A histidine sits beside a proline in a loop of the target, a peptidoglycan binding-like domain-containing protein, offering an antibody both a ring to lean on and a backbone to hydrogen-bond with. The site also takes in a nearby helix.

Target sequence: MIMATVMATEKLPLLKNGDSGSSVRFLEQLLSSIYWFSQRPNWPTLITENVIFDAKYDDQCQKIVKEFQQNYNANFPAPAPHITVDGIVGPETWQALGDAIFRYTYAFP

Starting antibody Fv: VH: QVQLVQSGAEVKKPGSSVKVSCKASGGTFTTYLIHWVRQAPGQGLEWIGRIFFNNGNTNYNQKFKGRATITADKSTSTAYMELSSLRSEDTAVYYCARLDIDYGGTLAYWGQGTLVTVSS VL: QIQLTQSPSSLSASVGDRVTITCSASSSIFHVYWYQQKPGKAPKAWIYITDKLVSGVPSRFSGSGSGTDYTLTISSLQPEDFATYYCQQLYNEPLTFGGGTKVEIK

Modelled complex:
Amino acid sequence: MIMATVMATEKLPLLKNGDSGSSVRFLEQLLSSIYWFSQRPNWPTLITENVIFDAKYDDQCQKIVKEFQQNYNANFPAPAPHITVDGIVGPETWQALGDAIFRYTYAFP
Amino acid sequence: QVQLVQSGAEVKKPGSSVKVSCKASGGTFTTYLIHWVRQAPGQGLEWIGRIFFNNGNTNYNQKFKGRATITADKSTSTAYMELSSLRSEDTAVYYCARLDIDYGGTLAYWGQGTLVTVSS
Amino acid sequence: QIQLTQSPSSLSASVGDRVTITCSASSSIFHVYWYQQKPGKAPKAWIYITDKLVSGVPSRFSGSGSGTDYTLTISSLQPEDFATYYCQQLYNEPLTFGGGTKVEIK
């Protein structure tokens, strides 16, 4: 699906702690999807807590983003470079979120 | 509050193997990467490899691939690093270390180190 | 296999001096991470994501850089700062460290 494989990174904002609105809601949808996929025994655990659906990038959201960044790196080593574990959703993290969803949905046996 | 306690110093002969343990306690165990790093006397730091506790996935520095084996026992929260075919240049302090995601994934928690001496 | 070259390998300086340590990567990376190590002790995380101080690190320490060239600076050297400093990259596995810079009192 185009949303999973082509994250319009030029149009997606940089999101960090303190942000709110529809882009944060979209991020929450992606994180929640990854959380539920992470419960599957056949796939690596990328996220262990689900987000609160309030369109607010708060401390809990930042913690979940950091966990995602770290666990994405741990499960997808070279040749792909590691993304920065900073709790900020920039172009590299938007791309990783889309890649994780794609791998979960497309590559699932 | 996170603590890493390693097994004690070892003296080994060339050609033998050593297995160092690293018991983790404290903190949250949901997303653990345990790294192994060594330091020869008077020398710098050298990454050996790491293990993801959740699923046992490993990656190794190619320099040690074929000689190093990193494993984990989730029930005891213990990681192990075994190095085979030991040589005198393997004499070093071996550290386990755990990252902290609040510090960008730097190795914030280190074991006390295990001196492995390889001599004839 | 990203190699990190630190310079200088050692330096002697007086209390109060400004000290600069460089770390050059063999290819472009996003950030470096710095560790302080004192003799007989494990390394300590010191600076992360290029320029952020680990909790408890004095404000006289700073980091900067981008691409292949990074620095750690001590604005006014104190007696407790005599140690060996290592840079590290987390961009690709194998993770690699610089060779270290030993800071000694003159």
């Amino acid at each position: 699906m185009i949303m999973a494989t082509v994250m319009a990174t030029e149009k997606l904002p940089l999101l960090k702690n303190g942000d709110s609105g529809s882009s944060v809601r979209f991020l929450e949808q992606l994180l929640s999807s990854i959380y539920w996929f992470s419960q599957r025994p056949n796939w690596p655990t990328l996220i262990t807590e689900n987000v609160i659906f309030d369109a607010k990038y708060d401390d809990q959201c930042q913690k979940i983003v950091k966990e995602f960044q770290q666990n994405y790196n741990a499960n997808f080593p070279a040749p792909a470079p590691h993304i920065t574990v900073d709790g900020i959703v920039g172009p590299e993290t938007w791309q990783a979120l889309g890649d994780a969803i794609f791998r979960y949905t497309y590559a699932f046996p | 509050q996170v603590q890493l306690v390693q097994s004690g110093a070892e003296v080994k002969k060339p050609g033998s193997s050593v297995k160092v343990s690293c018991k983790a306690s404290g903190g949250t165990f949901t997303t653990y990467l345990i790294h192994w790093v060594r330091q020869a006397p008077g020398q710098g730091l050298e990454w050996i490899g790491r293990i993801f506790f959740n699923n046992g996935n490993t990656n190794y520095n190619q320099k040690f691939k074929g000689r190093a084996t990193i494993t984990a026992d989730k029930s005891t929260s213990t990681a192990y690093m075994e190095l085979s075919s030991l040589r005198s240049e393997d004499t070093a302090v071996y550290y386990c270390a755990r990252l902290d995601i609040d510090y960008g994934g730097t190795l914030a928690y280190w074991g006390q180190g295990t001196l492995v001496t390889v001599s004839s | 296999q990203i190699q990190l070259t630190q310079s200088p390998s050692s330096l002697s300086a007086s209390v109060g001096d400004r000290v600069t340590i460089t770390c050059s990567a063999s290819s472009s990376i996003f950030h470096v991470y710095w560790y302080q190590q004192k003799p007989g002790k494990a390394p300590k995380a010191w600076i992360y994501i290029t320029d952020k101080l680990v909790s408890g690190v004095p404000s006289r320490f700073s980091g900067s850089g981008s691409g292949t060239d990074y620095t750690l600076t001590i604005s006014s050297l104190q007696p407790e700062d005599f140690a060996t400093y290592y840079c590290q990259q987390l961009y690709n596995e194998p993770l690699t460290f610089g060779g270290g810079t030993k800071v000694e009192i003159k």

Nothing here is measured: every structure and outcome is a computer prediction. H: marks heavy-chain residues, L: marks light-chain residues, and target residues have no prefix. Numbering is sequential along each chain.

At the start, the heavy chain covers the helix from Lys66 to Asn75, while the light chain meets the loop from Pro81 to Asp86, including His82. Each design mutates the best one so far, called the incumbent, and is compared with it.

## Design 1: H:52, L:91, L:92

Problem: Do H:phenylalanine 52 to isoleucine, L:tyrosine 91 to aspartate and L:asparagine 92 to valine make a stronger or weaker binder?

Solution: Stronger, by prediction, and all three carry forward. H:Ile52 keeps Ala74 and Asn75 but gives up Asn71, and H:Asn55 loses its hydrogen bond to Asn75. L:Asp91 retains the backbone bond to His82, while packing on Pro81 passes to L:Val92. The contacts alone do not explain the gain.

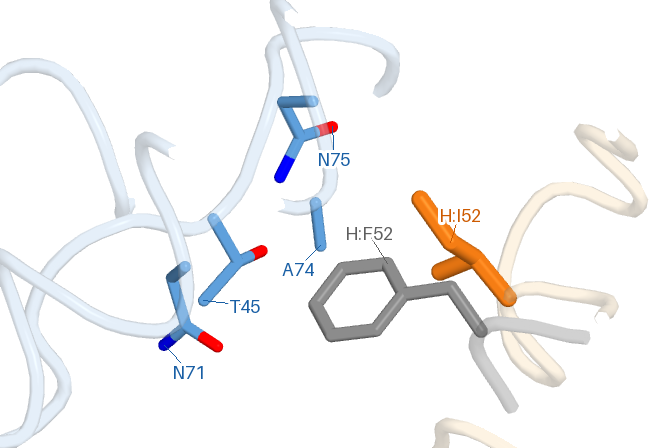
H:phenylalanine 52 to isoleucine near Asn71, Ala74 and Asn75, with the old side chain gray, the new one orange and target residues blue. The close-ups each come from a single predicted structure, whose polar contacts are dashed; some don't hold up in repeat predictions, and the text doesn't count them.

## Design 2: H:29, L:92

Problem: Is H:phenylalanine 29 to tyrosine with L:valine 92 to asparagine an upgrade or a downgrade?

Solution: A large predicted downgrade, with no reliable binding geometry. H:Phe29 has no steady target contact, whereas L:Val92 rests on Pro81. With aspartate at L:91, that hydrophobic contact may be hard to spare.

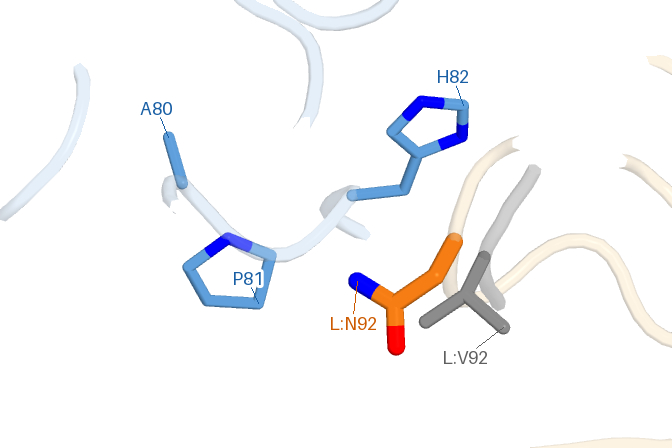
L:valine 92 to asparagine beside Ala80, Pro81 and His82.

## Design 3: H:52, L:49, L:92

Problem: Do H:isoleucine 52 to leucine, L:isoleucine 49 to tyrosine and L:valine 92 to serine give a better binder?

Solution: No, a much poorer one is predicted, and its placement is uncertain. The mutations replace side chains that touch Ala74 and Asn75, Thr84 and Asp86, and Pro81, respectively, so the damage could lie at any of three patches.

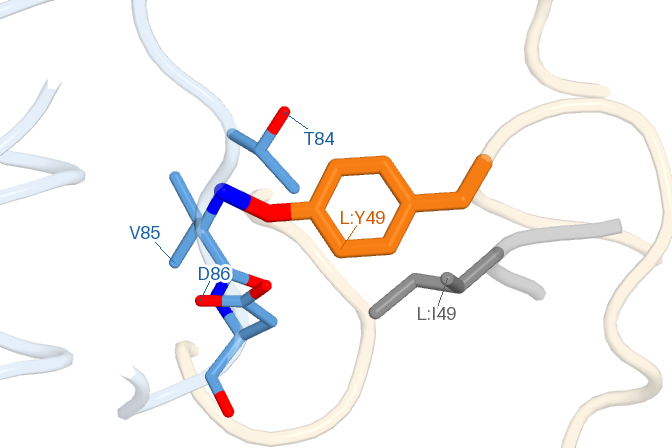
L:isoleucine 49 to tyrosine beside Thr84, Val85 and Asp86.

## Design 4: H:33, L:49, L:91

Problem: Could H:leucine 33 to proline, L:isoleucine 49 to tyrosine and L:aspartate 91 to phenylalanine weaken the interaction?

Solution: Yes, severe weakening is expected, and no dependable complex emerges. Proline may distort the backbone where H:Leu33 meets Ala74. Tyrosine at L:49 features in a second loss, hinting that the ring fits poorly against Thr84 and Asp86.

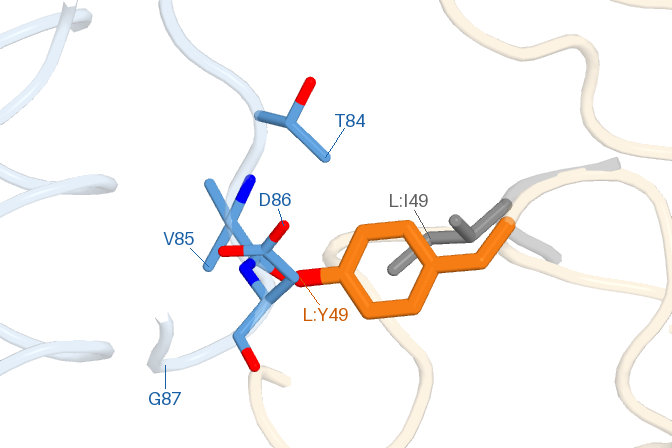
L:isoleucine 49 to tyrosine near Thr84 and Asp86, overlaid on the incumbent's pose.

## Design 5: H:101, L:90

Problem: Does H:isoleucine 101 to tyrosine with L:leucine 90 to histidine bind more strongly than the incumbent?

Solution: No, predicted binding is far weaker, with no clear docking arrangement. H:Ile101 lies across Lys66, Glu67 and Gln70, and L:Leu90 makes a backbone hydrogen bond to His82. A rigid ring could upset either fit.

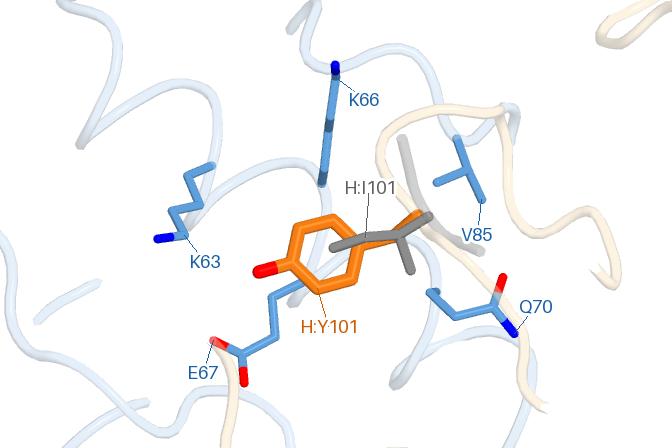
H:isoleucine 101 to tyrosine beside Lys66, Glu67 and Gln70.

## Design 6: L:33, L:90, L:91

Problem: Suppose we introduce L:tyrosine 33 to aspartate, L:leucine 90 to glutamate and L:aspartate 91 to glycine. Does binding drop?

Solution: Yes, it is predicted to drop sharply, leaving the geometry unresolved. L:Tyr33 only grazes Thr84, but the other two positions hold His82 through their backbones. New charges and a flexible glycine may unsettle that stretch.

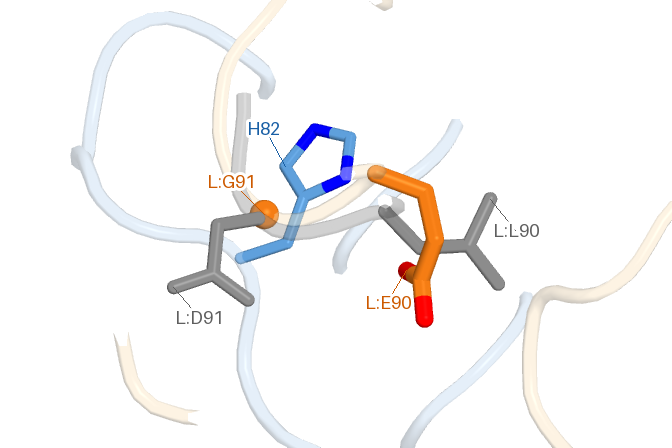
L:aspartate 91 to glycine and L:leucine 90 to glutamate beside His82.

## Design 7: H:33, H:50, L:91

Problem: Is binding stronger or weaker with H:leucine 33 to tryptophan, H:arginine 50 to leucine and L:aspartate 91 to isoleucine?

Solution: Much weaker in the prediction, which cannot place the antibody reliably. In the incumbent, H:Leu33 touches Ala74 and H:Arg50 hydrogen-bonds to its backbone. Leucine's side chain cannot supply that bond, and tryptophan may crowd the spot.

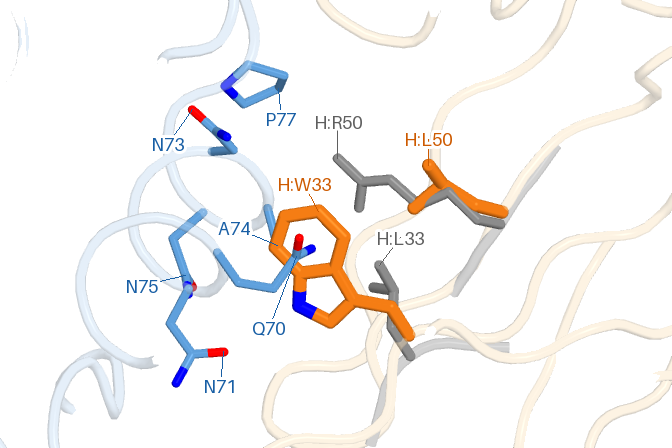
H:leucine 33 to tryptophan and H:arginine 50 to leucine around Ala74, overlaid on the incumbent's pose.

## Design 8: H:52, L:90

Problem: Is H:isoleucine 52 to tyrosine with L:leucine 90 to glutamine an upgrade or a downgrade?

Solution: A steep computed downgrade, without a trustworthy structure. Polar groups enter both the packing against Ala74 and Asn75 and a residue whose backbone holds His82. Either mutation could be responsible.

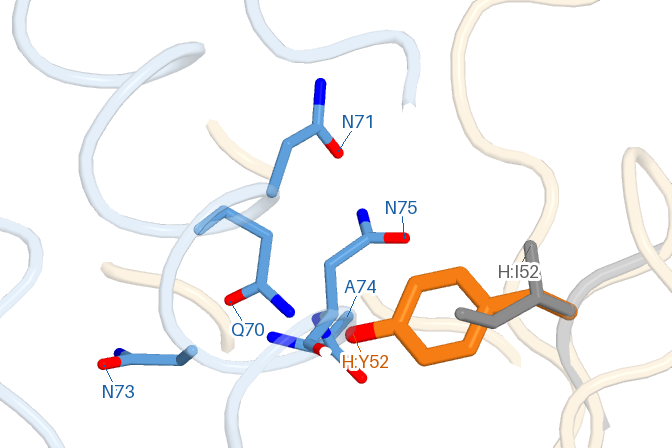
H:isoleucine 52 to tyrosine near Asn71, Ala74 and Asn75, overlaid on the incumbent's pose.

## Design 9: L:30, L:90

Problem: Do L:phenylalanine 30 to tyrosine and L:leucine 90 to tyrosine make a better binder?

Solution: No, the modelled binder is far poorer. Yet L:Tyr30 turns a glancing contact with Pro81 into packing, L:Tyr90 leans on His82 while keeping the backbone bond, and H:Thr31 reaches Asn71. These added contacts leave the loss unexplained.

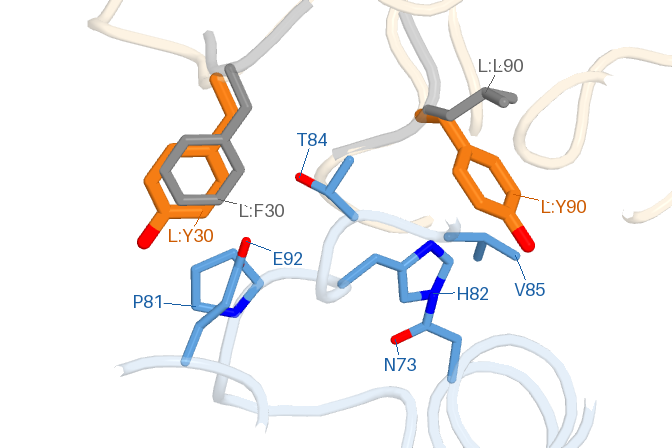
L:phenylalanine 30 to tyrosine and L:leucine 90 to tyrosine near Pro81, His82 and Thr84.

## Design 10: H:101, L:49, L:91

Problem: Could H:isoleucine 101 to glutamine, L:isoleucine 49 to valine and L:aspartate 91 to proline weaken the interaction?

Solution: Yes, the predicted loss is large and the pose doubtful. Glutamine makes the contact with Lys66, Glu67 and Gln70 more polar, valine offers Thr84 and Asp86 less surface, and proline may reshape the backbone that pairs with His82.

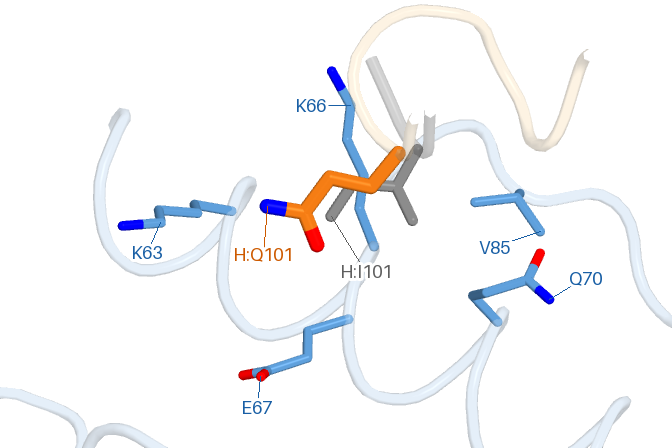
H:isoleucine 101 to glutamine near Lys66, Glu67 and Gln70, overlaid on the incumbent's pose.

## Design 11: H:52, L:31

Problem: Is H:isoleucine 52 to histidine with L:histidine 31 to tyrosine a stronger binder?

Solution: No, it is predicted to be far weaker and finds no convincing position. Histidine may suit Ala74 and Asn75 less well than a nonpolar side chain, or tyrosine may be too long where L:His31 meets Thr84. Design 1 remains the incumbent.

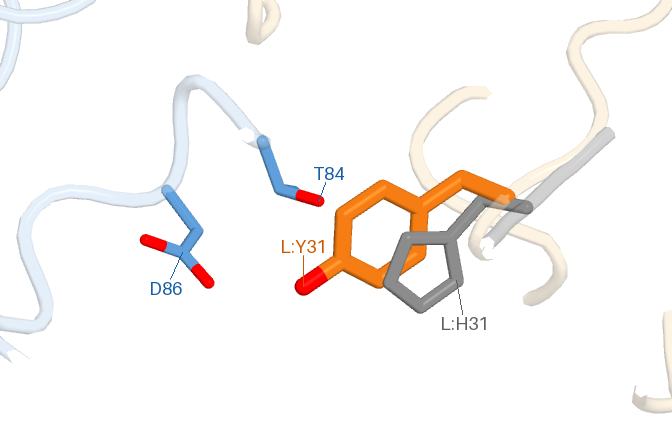
L:histidine 31 to tyrosine near Thr84 and Asp86, overlaid on the incumbent's pose.

## Design 12: H:29, H:99, L:91

Problem: Suppose we make H:phenylalanine 29 to tyrosine, H:leucine 99 to glutamate and L:aspartate 91 to tyrosine. Does binding drop?

Solution: No, it is predicted to rise, making this the incumbent. H:Tyr29 gains a contact with Lys63, and H:Glu99 lies against Gln70 just as leucine does. L:Tyr91 adds packing on Pro81 to its backbone bond with His82. Aromatic rings pair well with proline, which plausibly helps, though no single mutation can claim the gain.

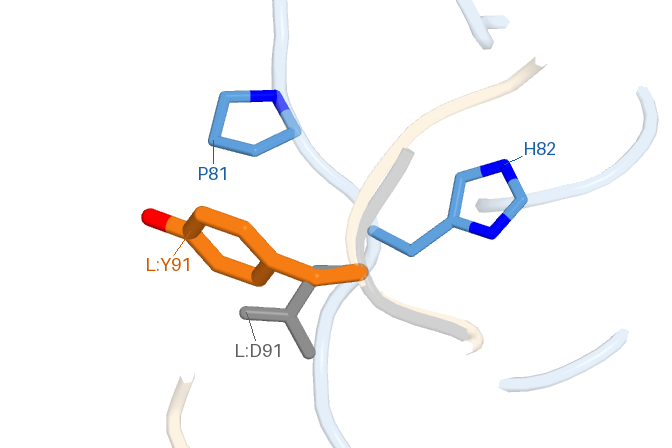
L:aspartate 91 to tyrosine beside Pro81 and His82.

## Design 13: L:91, L:92

Problem: Do L:tyrosine 91 to glycine and L:valine 92 to leucine give a stronger or weaker binder?

Solution: Far weaker, as modelled. The backbone bond to His82 survives, but both positions let go of Pro81. This suggests that the hydrogen bond needs side-chain packing alongside it.

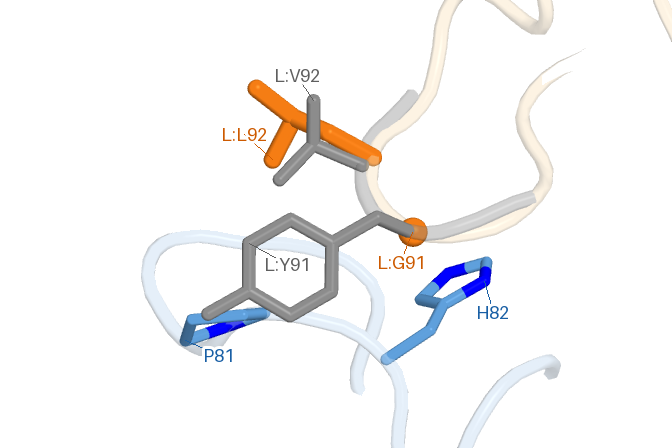
L:tyrosine 91 to glycine and L:valine 92 to leucine beside Pro81 and His82.

## Design 14: L:30, L:92

Problem: Is L:phenylalanine 30 to serine with L:valine 92 to asparagine an upgrade or a downgrade?

Solution: A predicted upgrade, and both mutations join the incumbent. L:Phe30 only brushes Thr84 and the target's Glu92, and serine still brushes Thr84, so shedding an underused hydrophobic ring may help. L:Asn92 keeps the Pro81 contact. The same asparagine accompanies a loss in design 2, perhaps because that design lacks L:Tyr91 to share the packing.

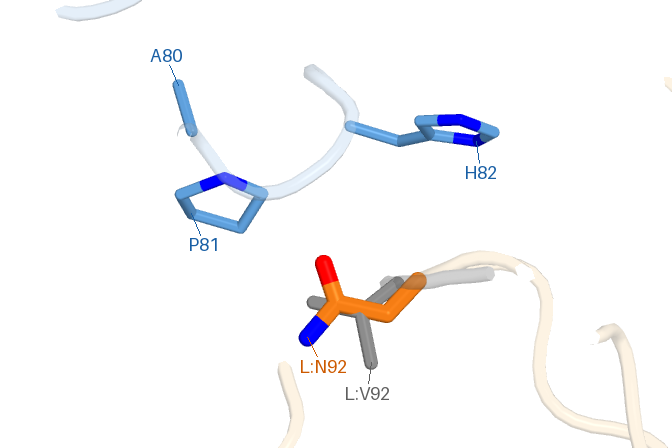
L:valine 92 to asparagine beside Ala80, Pro81 and His82.

## Design 15: H:30, H:104, L:92

Problem: Do H:threonine 30 to asparagine, H:glycine 104 to leucine and L:asparagine 92 to serine improve the binder?

Solution: No, it is computed to be much poorer, with an uncertain interface. H:Thr30 and H:Gly104 merely skim Thr48 and Val85, respectively. Leucine may not fit where glycine does, and serine may offer Pro81 too little.

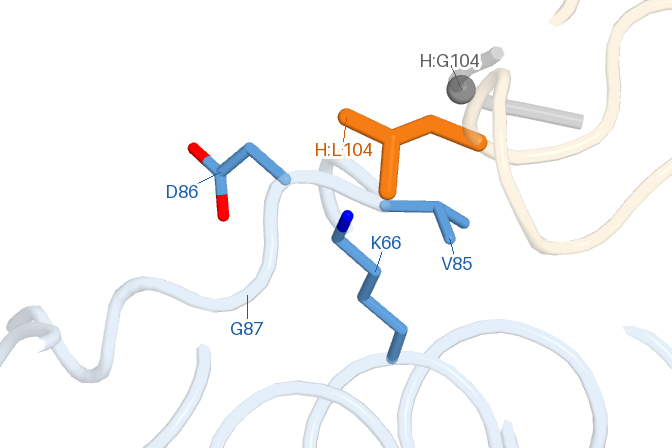
H:glycine 104 to leucine near Lys66, Val85 and Asp86, overlaid on the incumbent's pose.

## Design 16: H:50, H:101, L:30

Problem: Could H:arginine 50 to phenylalanine, H:isoleucine 101 to histidine and L:serine 30 to glutamine weaken the interaction?

Solution: Yes, predicted binding falls a long way. H:Phe50 loses the hydrogen bond to Ala74's backbone, and H:His101 keeps Glu67 and Gln70 but leaves Lys66. A new hydrogen bond from L:Gln30 to Thr84 apparently cannot compensate.

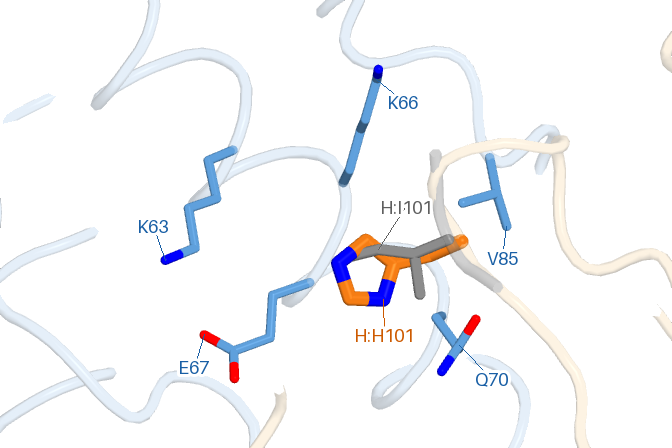
H:isoleucine 101 to histidine beside Lys66, Glu67 and Gln70.

## Design 17: H:52, L:30

Problem: Is H:isoleucine 52 to phenylalanine with L:serine 30 to lysine a stronger binder?

Solution: No, it is predicted to be about equivalent, so the incumbent stays. H:Phe52 adds Asn71 to its packing, and L:Lys30 forms a salt bridge with the target's Glu92. H:Thr31 gains hydrogen bonds to Glu67 and Asn71, and H:Leu33 reaches Gln70. The cost of stripping water from polar groups may offset these additions.

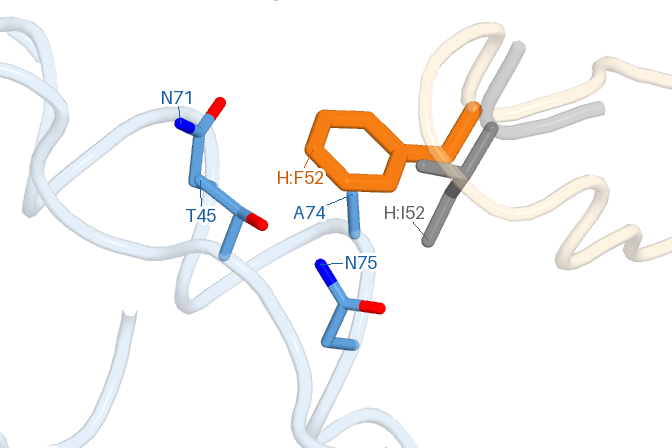
H:isoleucine 52 to phenylalanine beside Asn71, Ala74 and Asn75.

## Design 18: H:33, L:95

Problem: Suppose we introduce H:leucine 33 to aspartate and L:leucine 95 to phenylalanine. Does binding drop?

Solution: Yes, a large drop is predicted. H:Asp33 hardly reaches Ala74, whose methyl group is a poor partner for a charge. L:Phe95 gains contact with His82, but L:Leu90 loses its backbone bond there, possibly because the ring nudges the histidine aside.

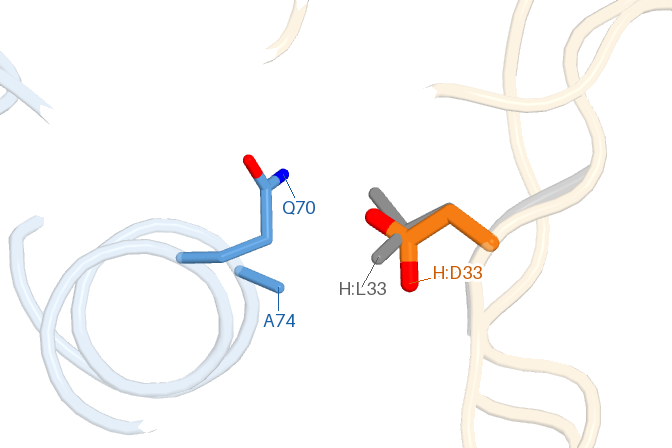
H:leucine 33 to aspartate beside Gln70 and Ala74.

## What the target wants

Design 14 is the best overall, with a confidently modelled interface and far better predicted binding than the start. Its net mutations are H:phenylalanine 29 to tyrosine, H:phenylalanine 52 to isoleucine, H:leucine 99 to glutamate and L:phenylalanine 30 to serine.

Final sequence: VH: QVQLVQSGAEVKKPGSSVKVSCKASGGTYTTYLIHWVRQAPGQGLEWIGRIIFNNGNTNYNQKFKGRATITADKSTSTAYMELSSLRSEDTAVYYCAREDIDYGGTLAYWGQGTLVTVSS VL: QIQLTQSPSSLSASVGDRVTITCSASSSISHVYWYQQKPGKAPKAWIYITDKLVSGVPSRFSGSGSGTDYTLTISSLQPEDFATYYCQQLYNEPLTFGGGTKVEIK

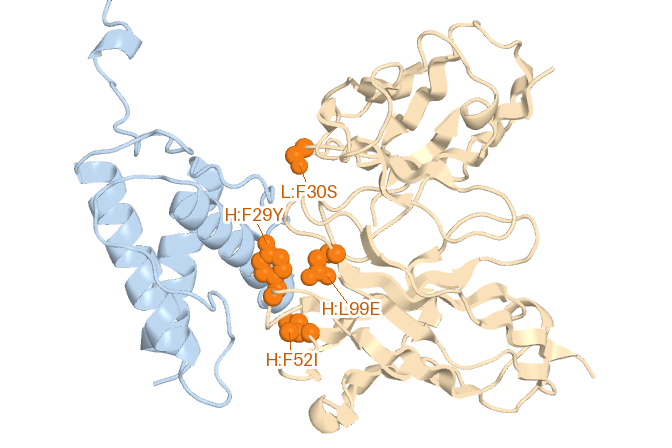
The final complex, with the target pale blue, the binder pale orange and side chains that differ from the start as orange spheres.

Along the helix, the predictions favor nonpolar side chains around Ala74: leucine at H:33 and isoleucine or phenylalanine at H:52, with H:Arg50 bonding to the target backbone. H:Ile101 spans Lys66, Glu67 and Gln70, supported by H:Asp102's salt bridge to Lys66, H:Glu99 against Gln70 and H:Tyr29 against Lys63.

Along the loop, they favor backbone hydrogen bonds from L:Leu90 and L:Tyr91 to His82, with L:Glu93 alongside and Pro81 covered by L:Tyr91 and L:Asn92. L:His31 and L:Ile49 cover Thr84, while L:30 can be small and polar.

The predictions argue against uncovering Pro81, giving up H:Arg50, replacing L:Leu90 or H:Ile101, or putting a charge at H:33 or tyrosine at L:49. Each warning is an inference from mutations made in combination. Extra contacts alone do not ensure better predicted binding, so the safer course is to preserve the fit at both helix and loop.